Nanobody variants against a Salinibacterium DUF1330 protein

The target was a DUF1330 domain-containing protein from Salinibacterium: MIISCCVLFWAHPGLEADLSRYIDTVVDLEIEHGATVRYRGLTDATDDQPLEVHILEFPNEDMLSNFMGDERRVTMDPERQRVIAKIEIMQLTRQPVPAPRAPELPEPELPESELTR

The starting nanobody, numbered sequentially along the chain, was: QVQLVESGGALVQPGGSLRLSCAASGFDNHLYDDRWYRQAPGKEREWVAGIEALTGTTSYEDSVEGRFTISRDDARNTVYLQMNSLKPEDTAVYYCTKTKVRFLNGPPEKYWGQGTQVTVSS

All structures and effects on binding below are a model's predictions, plausible perhaps, but unmeasured.

The first mutant, N to V at position 105 in CDR3, was predicted to be deleterious. Like asparagine, valine lay against target Q91 and made a backbone hydrogen bond to it, so the contacts did not explain the loss. The starting nanobody remained the parent.

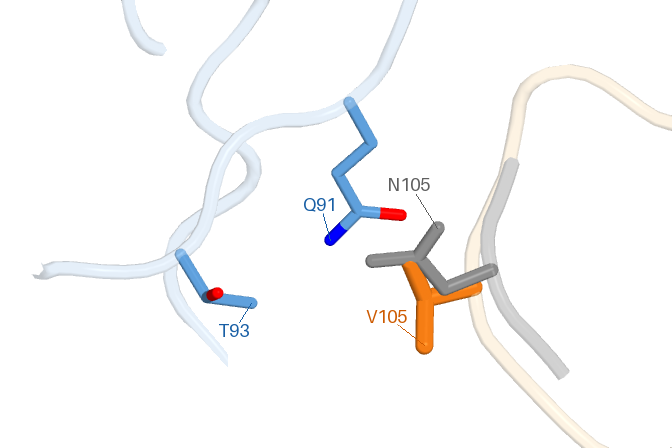
N to V at position 105 near target Q91 and T93, with the old side chain gray, the new one orange and target residues blue. These views use one predicted model apiece and draw its polar contacts as dashes; only those that persist from model to model count as bonds in the text.

Combining L to V at position 54 in CDR2 with K to T at position 100 in CDR3 was predicted to be neutral. The shorter valine kept target M68, I89 and a backbone hydrogen bond to R73 but no longer reached I87, while threonine gave up the salt bridge to target E61. New contacts, from binder G56 to target Q81 and binder F103 to target C5, may have compensated. Neither swap was kept.

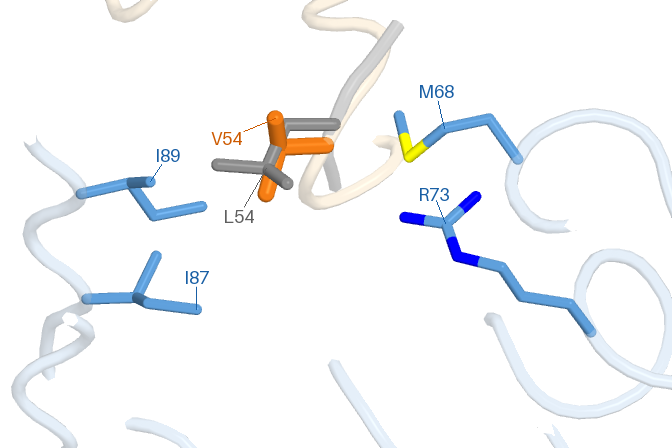
L to V at position 54, with target M68, R73, I87 and I89.

A mutant with N to I at position 29 in CDR1 and F to H at position 103 in CDR3 was far inferior by the score and was dropped. In the parent, N29 only grazed target S65, whereas F103 rested on target I89 and paired its backbone with that of Q91. Losing the hydrophobic phenyl ring seemed the likelier cause, but the mutant could not be placed reliably and neither swap was tested alone.

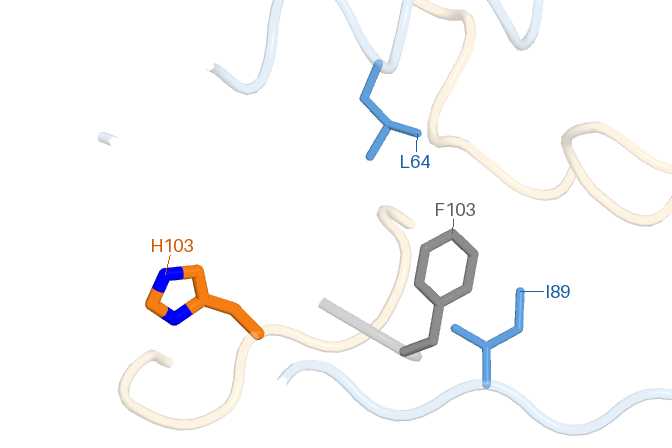
F to H at position 103, laid onto the parent's pose, with target L64 and I89.

With G to F at position 56 in CDR2, the modelled interface improved. Glycine had made no lasting contact, while the new ring lay against target R73, V74 and D77. It probably covered the valine and the carbon portions of the two charged side chains on this helical surface. This mutant became the parent.

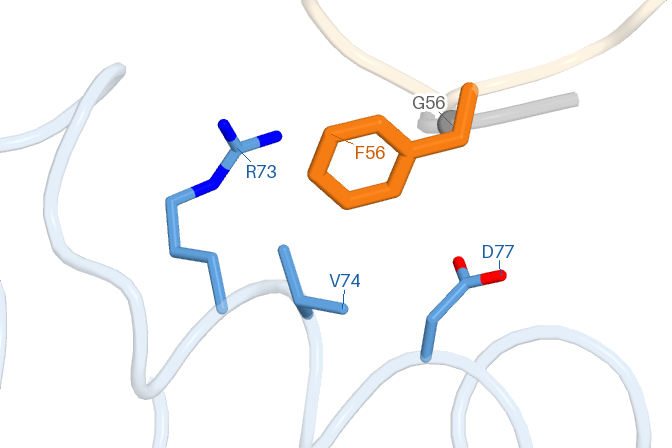
G to F at position 56, with target R73, V74 and D77.

Swapping L to W at position 31 in CDR1 was expected to hurt badly. Leucine had nestled among target E61, L64 and S65, but tryptophan touched only S65. The nanobody shifted and its CDR2 lost backbone hydrogen bonds to target R73 and R80, suggesting that the indole did not fit the space leucine occupied. Leucine stayed.

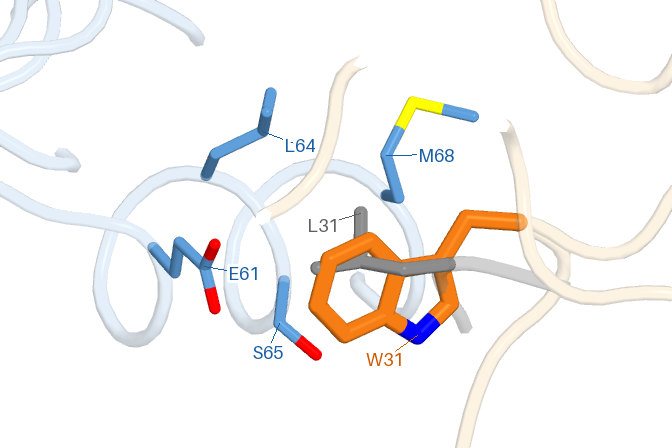
L to W at position 31, with target E61, L64, S65 and M68.

N to G at position 105 was predicted to be beneficial. Asparagine had leaned on target Q91 and hydrogen bonded to both Q91 and T93, whereas glycine held no steady contact. The pose changed, and binder T55 traded its backbone bond to target R80 for contact with the target strand at I87, E88 and I89. Binder L54 lost its bond to target R73, and binder F56 left target V74. Glycine's backbone freedom, which both asparagine and valine lack, may have permitted this seating. The swap joined F56 in the parent.

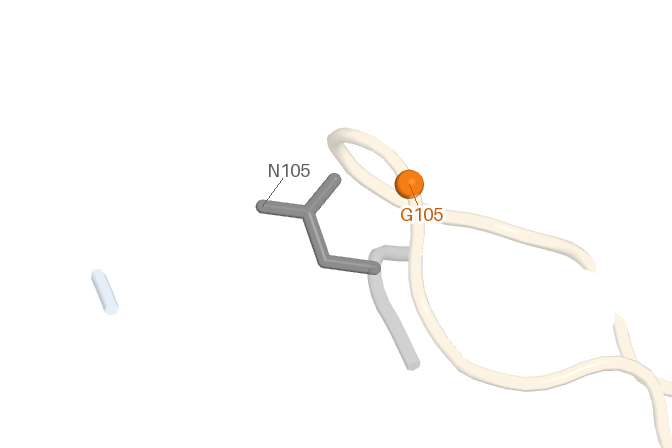
N to G at position 105, with the old binder laid onto the new pose and no target residue near enough to draw.

With N to Y at position 29 and F to L at position 56, the modelled interface deteriorated sharply. Tyrosine found no steady partner, and leucine lay against target R73 and D77, whereas the parent's ring had rested on R80. As the pose moved, binder T55 left target E88 and I89, and the framework's D74 lost its salt bridge to target R73. The blame could not be divided between the swaps, and both were discarded.

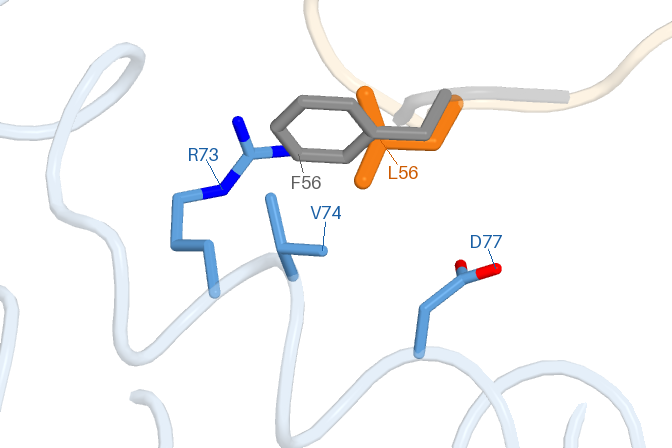
F to L at position 56, with the old binder laid onto the new pose beside target R73, V74 and D77.

R to N at position 102 in CDR3 was expected to make little difference. Arginine had only brushed target Q91, so there was presumably little to lose. Asparagine made no lasting contact, although neighbouring binder F103 gained a backbone hydrogen bond to that glutamine. The parent was unchanged.

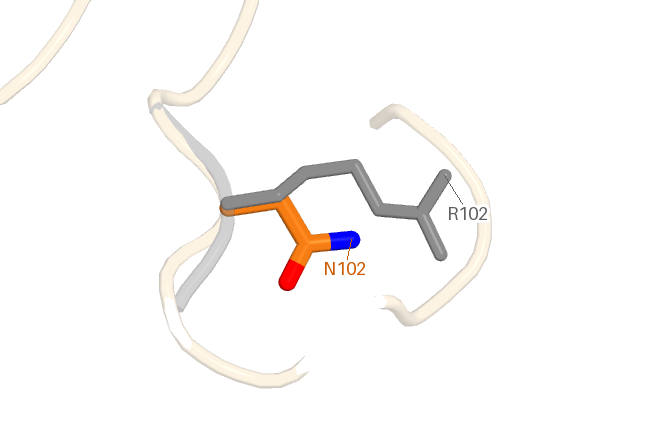
R to N at position 102, with no target residue near enough to draw.

F to Q at position 56 was inferior by the score. Glutamine still reached target R80, but binder T55 lost contact with target E88, and binder D74 drew away from target V74 and D77. A broad, rigid ring may have braced this region better than a flexible polar chain, and phenylalanine was retained.

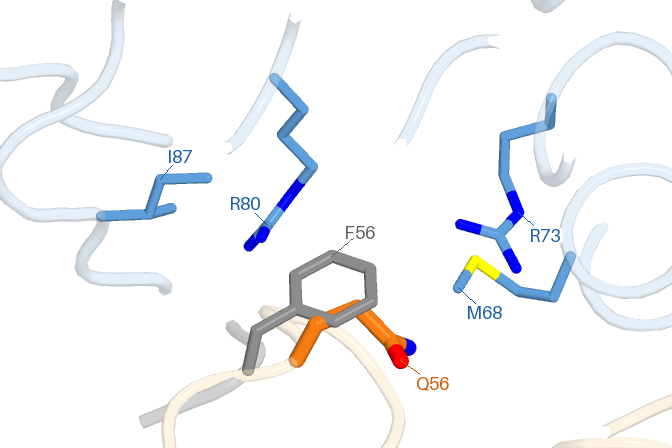
F to Q at position 56, with target M68, R73, R80 and I87.

H to E at position 30 in CDR1 was predicted to be strongly deleterious. Histidine had covered target M68 and G69 and made a backbone hydrogen bond to S65. Glutamate instead sat near the target's acidic E61 and D62, and target E61 lost both its contact with binder L31 and its salt bridge with binder K100. Charge repulsion was the likely cause, and the swap was dropped.

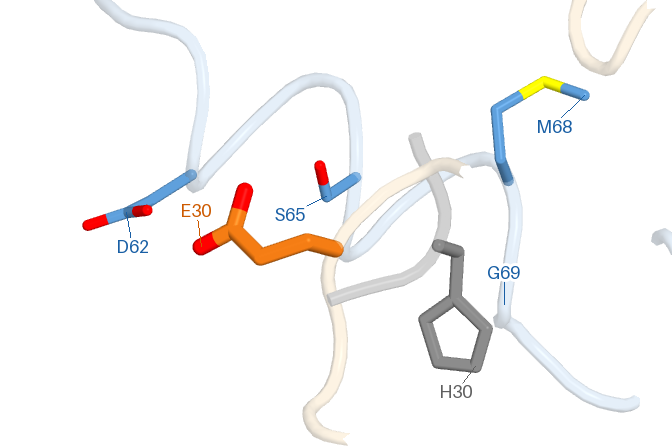
H to E at position 30, with target D62, S65, M68 and G69.

The modelled interface also deteriorated greatly with L to N at position 31. Asparagine hydrogen bonded to target S65 but gave up E61 and L64, and in the shifted pose binder H30 lost its own bond to that serine. Similar size was apparently not enough without leucine's nonpolar surface, so the parent stood.

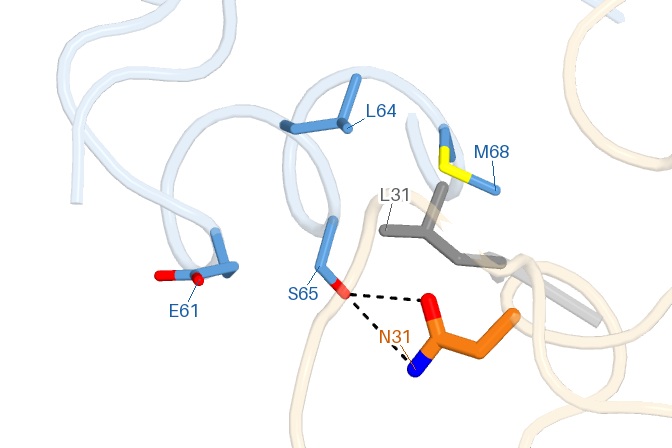
L to N at position 31, with target E61, L64, S65 and M68.

L to E at position 54 was expected to hurt severely and was not kept. Leucine had sat on target M68 and I89, a hydrophobic patch where burying a carboxylate would probably be costly. The model gave no trustworthy placement from which to read new contacts.

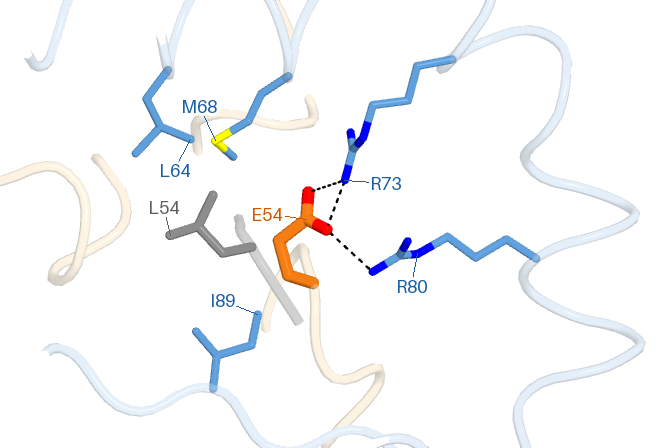
L to E at position 54, with target L64, M68, R73, R80 and I89.

The mutant with L to V at position 31 was far inferior by the score. Valine touched target S65 and M68 but missed E61 and L64. The nanobody moved, breaking the bond from its H30 to target S65 and the salt bridge from its D74 to target R73. Hydrophobicity without leucine's reach and shape seemed insufficient, and the parent was retained.

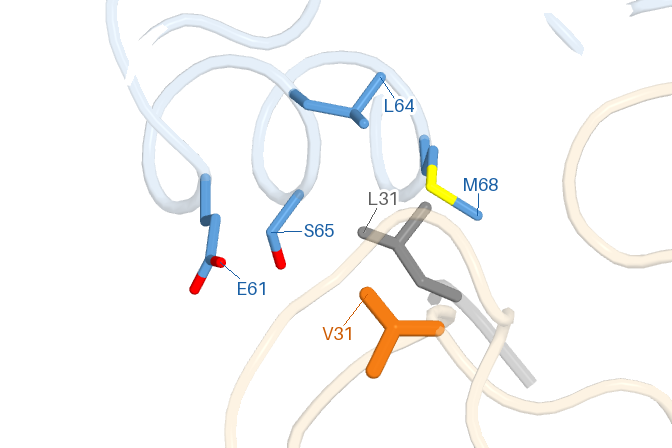
L to V at position 31, with target E61, L64, S65 and M68.

L to Y at position 31 was predicted to be highly deleterious and was likewise set aside. Tyrosine left target E61 and L64 to lie on S65 and M68, and the pose shifted with the same losses seen for valine. As with tryptophan, an aromatic ring appeared to be a poor match for this spot.

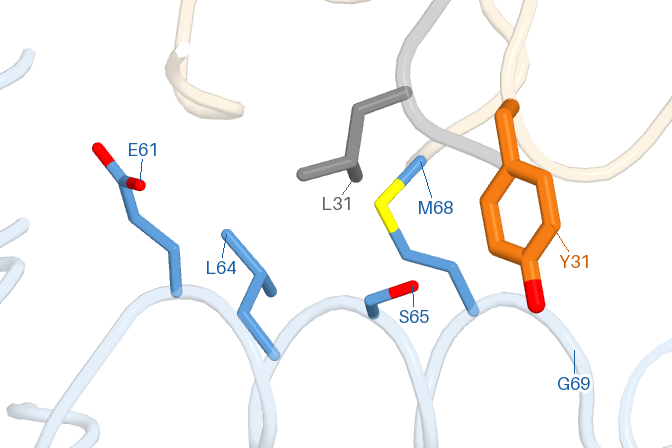
L to Y at position 31, with target E61, L64, S65, M68 and G69.

The pairing of D to N at position 28 in CDR1 with L to N at position 104 in CDR3 was superior by the score and became the parent. Binder D28 had skimmed target S65, and its replacement had no steady contact. At 104, asparagine kept leucine's contact with target M1 and added a hydrogen bond to the backbone of target I2. That bond may have helped, as may removing a negative charge near an acidic helix, but no mutant separated the two.

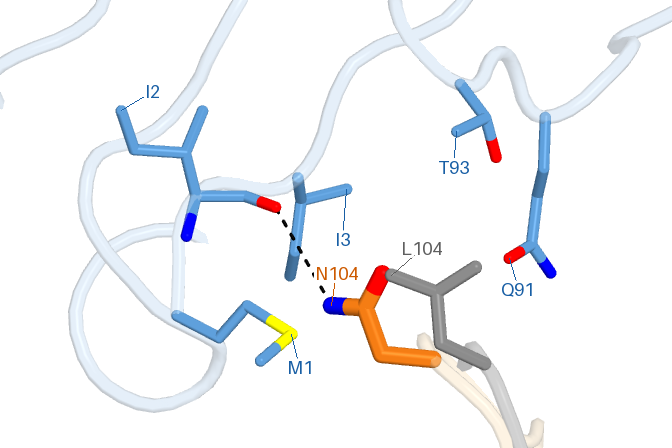
L to N at position 104, with target M1, I2, I3, Q91 and T93.

On this parent, L to H at position 31 was expected to hurt greatly. Leucine had still been seated against target E61, L64 and S65, while the histidine mutant could not be positioned with confidence. A polar ring presumably offered neither the shape nor the hydrophobicity of leucine, which stayed.

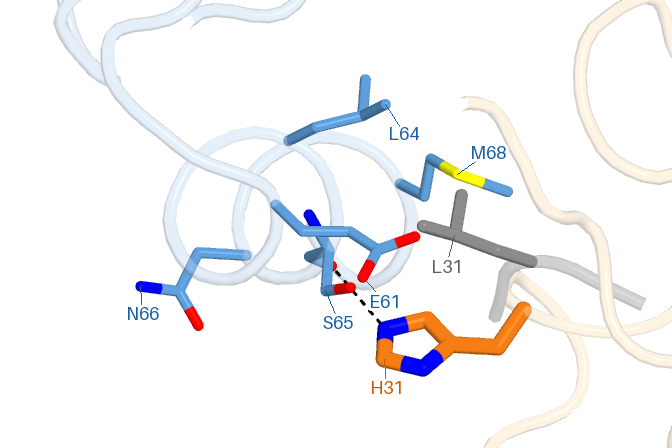
L to H at position 31, with target E61, L64, S65, N66 and M68.

The best design overall carried D to N at position 28, G to F at position 56, L to N at position 104 and N to G at position 105. It was far superior to the start by the score, with a confidently predicted interface, and its sequence was: QVQLVESGGALVQPGGSLRLSCAASGFNNHLYDDRWYRQAPGKEREWVAGIEALTFTTSYEDSVEGRFTISRDDARNTVYLQMNSLKPEDTAVYYCTKTKVRFNGGPPEKYWGQGTQVTVSS

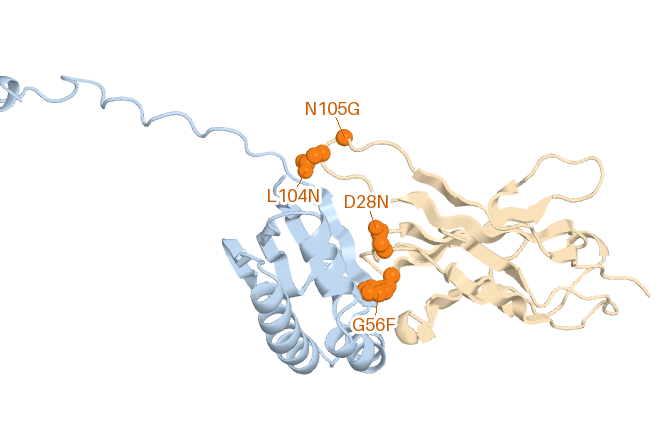
The whole final complex, with the target pale blue, the binder pale orange and side chains that differ from the start as orange spheres.

Taken together, the predictions favored leucine at binder position 31 against target E61, L64 and S65, where every larger, shorter or polar replacement tried fared much worse. Nearby they favored binder H30 over target M68 and G69. Binder K100 supplied a positive charge for target E61, although its loss was tolerated in a double mutant. In CDR2 they favored an aliphatic side chain at 54 on target M68 and I89, threonine at 55 along the target's I87 to I89 strand, and phenylalanine at 56 against target M68 and R80, with the framework's D74 pairing with target R73.

In CDR3, the preferred model set F103 against target I3, E61, L64 and Q91 and had a flexible glycine at 105. Its asparagine at 104 bonded to the target's N-terminal backbone, though that swap was only assessed together with the one at 28. The predictions argued against an acidic side chain at binder position 30 or 54, against trading the ring at 56 for glutamine, and most consistently against replacing L31.